Mutating a minibinder against a bacterial methyltransferase

The target was a methyltransferase from an Acidimicrobiaceae bacterium.

Target sequence: MLQTPNSGWIDDQFLDPPEQYWRIGPYLVEDETIEEVEKDVFIPFIHRPLSRYVNTLAANGLLVQRMEEPAPPAGFLARAEEYAAASTIPRLLYLRTVKV

Starting binder: QIDAPLVAIAKGEVFEPNLLSFPDDDDGKVNIIIIFLGLEPPPKFKKKTRMEVIKENLEEAAEFFEERGDELGVDVDKVNKALDEFLEWIKKQ

Modelled complex:
């Protein structure tokens, strides 16, 4: 969802102090990017807008009962100082669906 | 083609590389869906392989459910099993 065809970290050196933030890019454009994540292992990463997930599930009888967009857990953030810049951005989306 | 994995989720069946779905009850009425947002680490960090990023995302998910699984009504053992199976599925692609 947040990894789009033109997404990425921006290091804005024009600010004092400099700021890092995630550029979302063309969020409404669905996309597939194939990456070699390990030797001879190819994974298609897929971007869809949030409404695409929720509405497709609902059309198939899976209604979202609960959603969470968690910050990284504190124990995870403590592993390395570079995770501090990502502490305000979710890295997963949790959906609890109920079949009707 | 981008729709096919979501339809398979409605049928209770399947993995997509950044989407994990598994039943949380015996009747198949409740599904837990995890969508990995796939963000790379910030640019100050030593460059990681995409597999290292995937493994960290799974570890982050495991810690989230360890902390909040009871609140969310989720069987954490089922989550951990599903995360392990998902990693093994990814390695076979």
């Amino acid at each position: 969802m947040l990894q789009t065809p033109n997404s990425g970290w921006i290091d804005d050196q024009f600010l004092d102090p400099p700021e890092q933030y995630w550029r979302i890019g063309p969020y409404l454009v669905e996309d597939e990017t194939i990456e070699e994540v390990e030797k001879d292992v190819f994974i298609p990463f897929i971007h869809r807008p949030l409404s695409r997930y929720v509405n497709t599930l609902a059309a198939n009888g899976l209604l979202v009962q609960r959603m969470e967009e968690p910050a990284p857990p504190a124990g995870f953030l403590a592993r390395a100082e570079e995770y501090a810049a990502a502490s305000t951005i979710p890295r997963l989306l949790y959906l609890r669906t109920v079949k009707v | 083609q981008i729709d096919a994995p979501l339809v398979a989720i409605a049928k209770g069946e399947v993995f997509e590389p950044n989407l994990l779905s598994f039943p949380d009850d015996d009747d198949g009425k409740v599904n837990i869906i995890i969508i990995f947002l796939g963000l790379e680490p910030p640019p100050k960090f030593k460059k990681k392989t995409r597999m290292e990023v995937i493994k960290e995302n799974l570890e982050e998910a495991a810690e989230f459910f360890e902390e909040r699984g009871d609140e969310l009504g989720v069987d954490v053992d089922k989550v951990n099993k599903a995360l392990d199976e998902f990693l093994e599925w990814i390695k076979k692609q």

All structures were computed, and every verdict on binding came from a predicted interface rather than a measurement.

The first mutation, E40D, shortened a binder loop residue whose backbone hydrogen-bonded to target W9. The mutant ranked level with the starting design, which remained the current lead. D40 kept that bond and added contact with target W22. A backbone bond probably depended little on side-chain length.

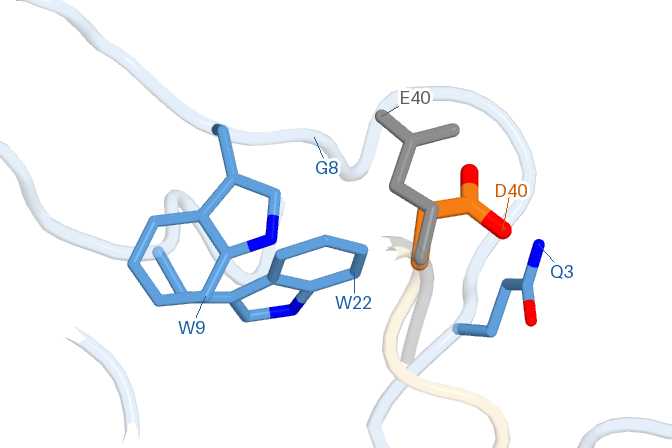
E40D with target Q3, G8, W9 and W22; close-ups show the old side chain in gray, the new in orange and target residues in blue. These views use one predicted model apiece and draw its polar contacts as dashes; the description keeps to bonds found in a majority of the models.

Next came G38D and A61V. Loop residue G38 made a backbone hydrogen bond to target Q3, while A61 in helix 2 only grazed target L92. Predicted binding was essentially unchanged. D38 lost the bond and just brushed target Q3, W22 and R91, and V61 remained a marginal contact.

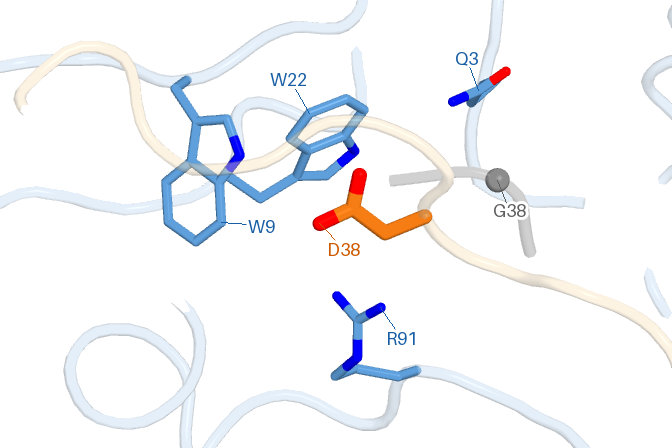
G38D near target Q3, W9, W22 and R91.

L19S, in strand 2, was paired with E60Q, in helix 2. L19 rested against target Y53, and E60 lay against target P72, P73 and F76 while forming a salt bridge with R91. The pair ranked alongside the current lead. S19 had no stable contact, but Q60 hydrogen-bonded to R91, suggesting that a neutral amide could stand in for the charge.

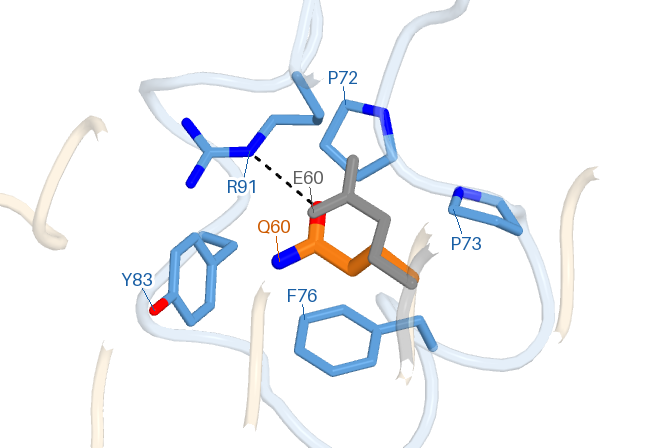
E60Q among target P72, P73, F76, Y83 and R91.

E60Q was also combined with I2L, in a loop where I2 touched target E30 and R48. The ranking held steady. Binder L2 kept the E30 contact and a backbone bond to R48. Q60 retained the glutamate's packing with no polar bond to target R91, so packing may have mattered more than charge there.

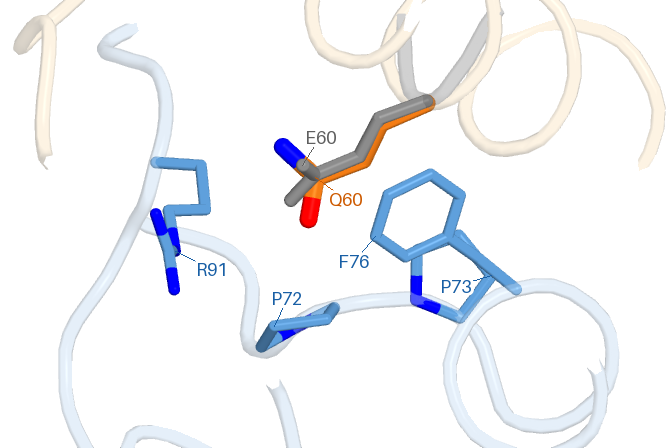
E60Q beside target P72, P73, F76 and R91.

F45H replaced a binder loop phenylalanine that leaned on target E82. The mutant was expected to bind about as well as the current lead. H45 found no lasting partner, while binder K44 picked up contact with E82, perhaps covering the loss.

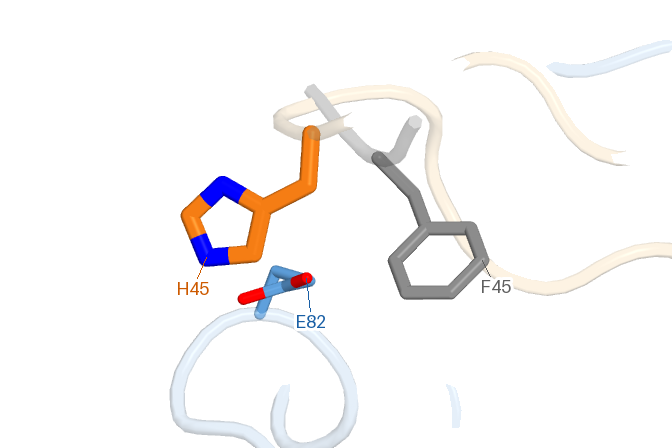
F45H near target E82.

R68K and Q93R followed. Binder R68, in helix 2, formed a salt bridge with target E68 but sat near the like-charged target R66; the terminal Q93 touched target I43. The mutant ranked neither higher nor lower. R93 still touched I43, while K68 disengaged, possibly giving up an attraction and a repulsion that roughly cancelled.

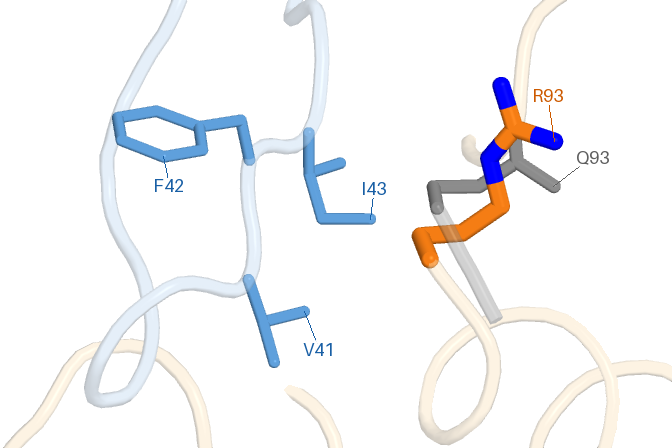
Q93R alongside target V41, F42 and I43.

P5A and E13P were tried together. Binder P5, in helix 1, only skimmed target R48, and loop residue E13 had no consistent target contact. This mutant outperformed the starting design in silico and became the current lead, carrying both mutations forward. Neither new residue steadily touched the target, although binder I9 and A10 gained packing against target L62, and binder P17 against target F45. Relocating a proline may have adjusted how helix 1 sat, but direct contacts did not explain the gain, and neither mutation was tested alone.

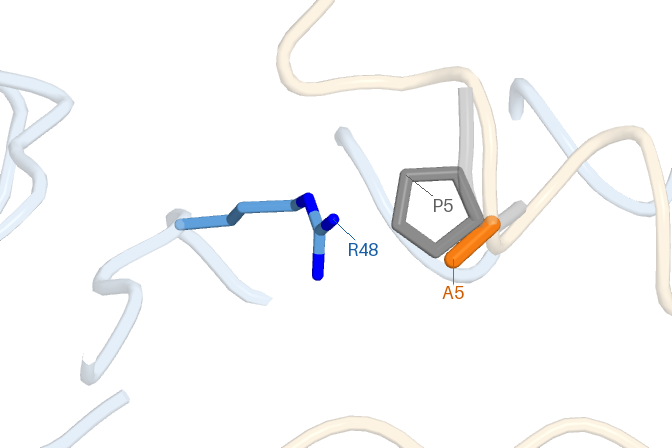
P5A near target R48.

M51L and N57T both altered helix 2. M51 contacted target V37 and E38, with a backbone bond to V37, and N57 hydrogen-bonded to target R91. The mutant ranked lower than the current lead and was dropped. Both hydrogen bonds survived, but L51 no longer packed against V37, and binder P41 lost contact with target E82 and Y83. Branched leucine may have fitted less well than flexible methionine, or threonine may have strained the helix.

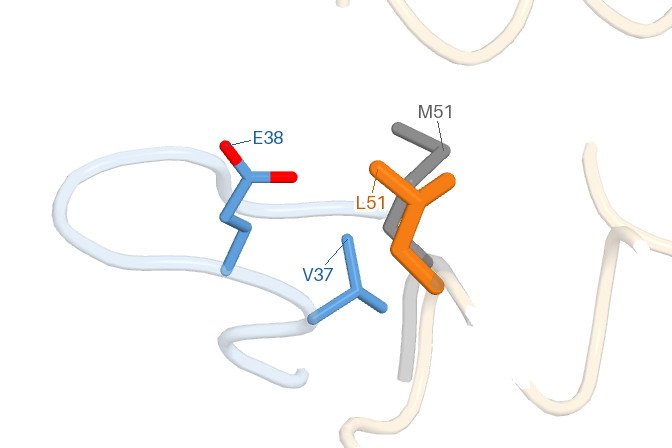
M51L beside target V37 and E38.

Also in helix 2 were E56N and L72A. E56 touched target F76 and hydrogen-bonded to Y83, close to the negative E82, while L72 lay against target E68 and Y94. The result was a tie in silico. N56 kept the packing and hydrogen bond without the charge repulsion. A72 lost E68 but gained a backbone bond to Y94, so gains and losses may have balanced.

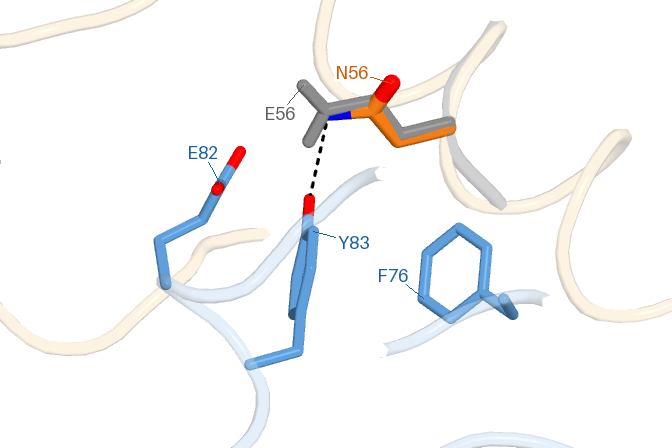
E56N with target F76, E82 and Y83.

R68N revisited the binder arginine lying by target R66 and E68. It left the ranking about where it was. Like lysine before it, asparagine made no persistent contact, supporting the idea that this salt bridge brought little net benefit.

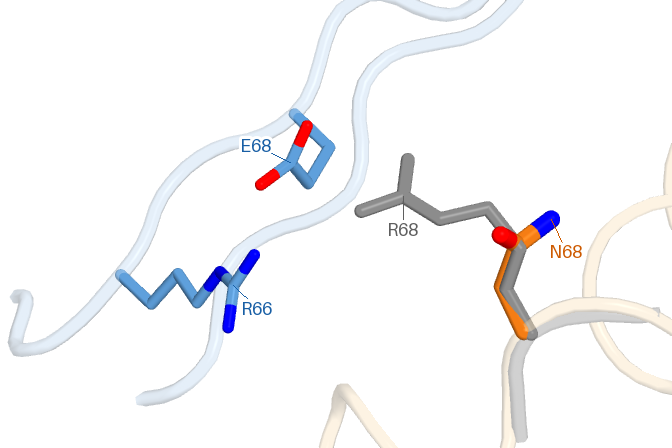
R68N near target R66 and E68.

E67R reversed the charge of a helix 2 residue at the fringe of target P73, A74 and G75. Expected binding stayed much the same. R67 only brushed P73 and A74, and the position was probably too peripheral for charge to matter.

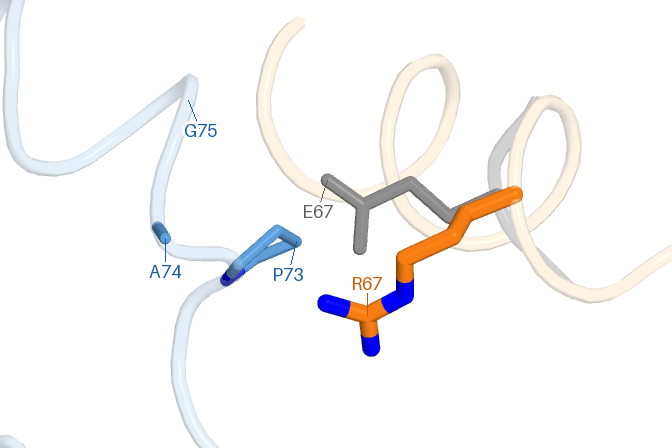
E67R by target P73, A74 and G75.

I33L came with E59R. In strand 3, I33 paired its backbone with target L95 and packed against L57 and L95; in helix 2, E59 formed a salt bridge with target R79. The mutant matched the current lead in silico. L33 preserved the strand contacts, as a similar hydrophobic residue might, while R59 lost the salt bridge, which appeared dispensable in this pairing.

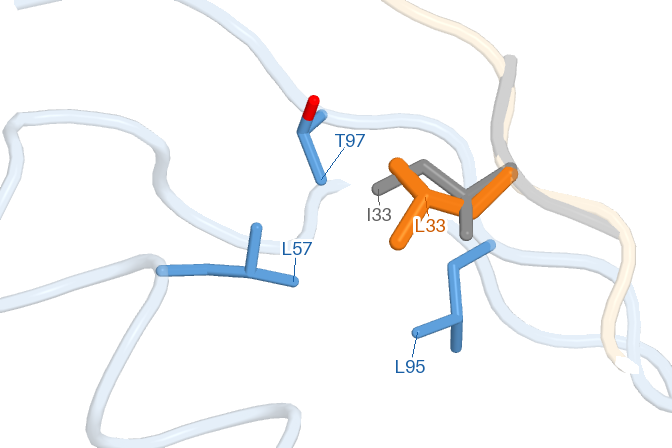
I33L with target L57, L95 and T97.

P42S and E60Y changed a loop proline resting on target W9 and the glutamate bridged to target R91. The ranking showed no real change. S42 kept W9 and hydrogen-bonded to target Q20. Y60 bonded to the backbone of target P70 and A71 and spread its packing to A71 and L92. Losing the salt bridge, along with binder P41's contacts with target E82 and Y83, may have offset these additions.

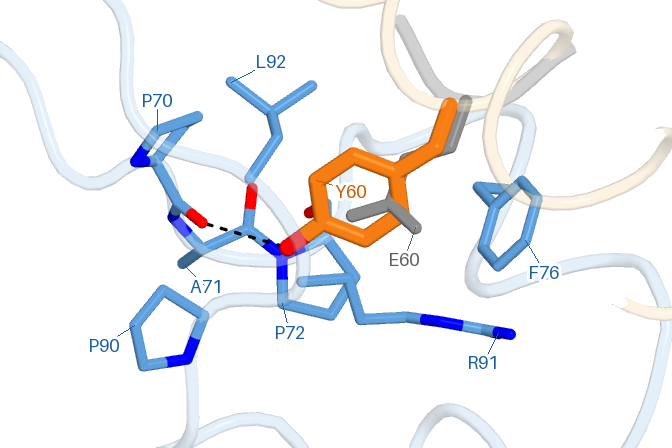
E60Y among target P70, A71, P72, F76, P90, R91 and L92.

L39I altered a loop leucine that sat against target W22 and I89 and made a backbone bond to R91. The mutant was expected to be a stronger binder and took over as the current lead. I39 kept those interactions and also reached target L2 and W9. Nearby, binder L37 gained backbone bonds with target L2 and Q3, and binder I35 met target M1. Isoleucine branches closer to the backbone, which plausibly suited this hydrophobic patch and steadied the loop against the target's N-terminus.

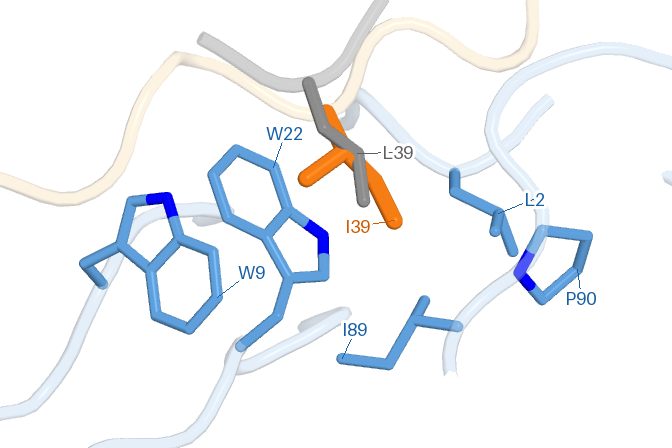
L39I with target L2, W9, W22, I89 and P90.

N31H and L37P were then combined. N31, in strand 3, paired its backbone with target T97. Loop residue L37 nestled among target M1, L2, P90, R91 and L92, with backbone bonds to L2, Q3 and R91. The mutant underperformed the current lead by a wide margin in silico. H31 now contacted target Y94 and R96, P37 touched target F45 instead, and binder K29 lost its pairing with target K99, indicating a shifted pose. Proline lacks a backbone NH and could have broken the bonding pattern, though the histidine may have contributed.

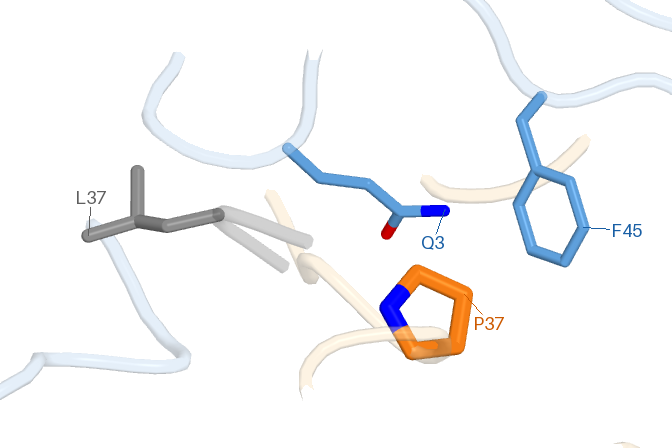
L37P with target Q3 and F45, the old binder superimposed on the new pose.

N57I replaced the helix 2 asparagine that hydrogen-bonded to target R91. This mutant ranked far lower. I57 packed against R91 without the bond, binder I39 lost its own backbone bond to R91, and binder I33 and I35 lost packing against target L95 and M1, respectively. The asparagine may have held R91 in place for the neighboring loop, something a nonpolar side chain would do poorly.

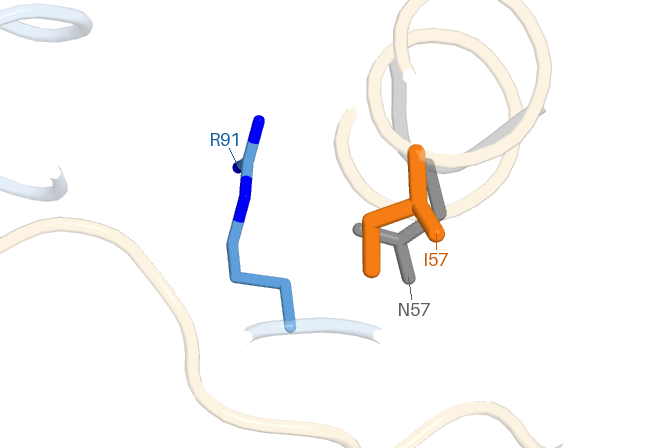
N57I beside target R91.

P41L changed a loop proline that touched target Y83 and made a backbone bond to target W9. The mutant was expected to be a weaker binder. L41 contacted target Y83 and R91 but lost the W9 bond, and binder I35 came away from target M1. Proline's rigidity had probably helped shape the loop.

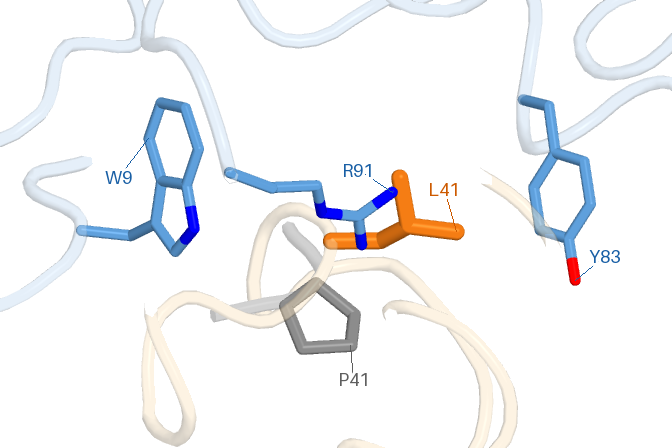
P41L with target W9, Y83 and R91.

The best design overall carried P5A, E13P and L39I, and ranked far higher than the starting binder.

Final sequence: QIDAALVAIAKGPVFEPNLLSFPDDDDGKVNIIIIFLGIEPPPKFKKKTRMEVIKENLEEAAEFFEERGDELGVDVDKVNKALDEFLEWIKKQ

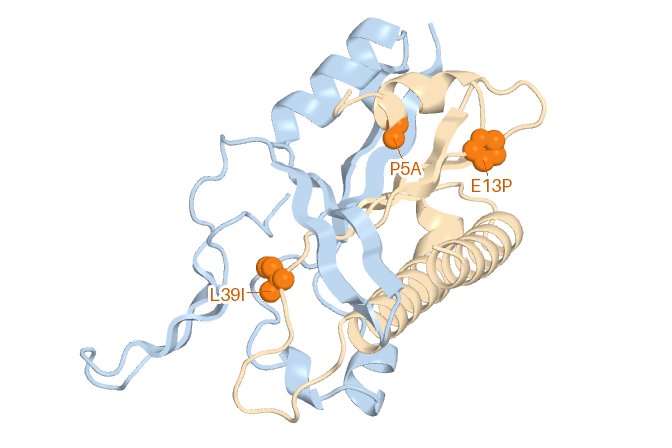
The final complex, with the target in pale blue, the binder in pale orange and the side chains changed from the start as orange spheres.

The predictions favored a binder whose strand 3 and flanking loops paired with the target backbone from R91 to K99, with hydrophobic side chains at binder positions 33, 35 and 37. In the adjoining loop, they preferred isoleucine at 39, against target L2, W9, W22 and I89, and proline at 41. In helix 2, they favored a hydrogen-bonding asparagine at 57 facing target R91, along with methionine at 51 against target V37. Alanine at 5 and proline at 13 helped as a pair.

The salt bridges from binder positions 59, 60 and 68 were replaceable in the combinations tried, and extra contacts alone did not ensure a higher rank. The changes to avoid, by these predictions, were a nonpolar residue such as isoleucine at 57, leucine at 41, M51L with N57T, and N31H with L37P.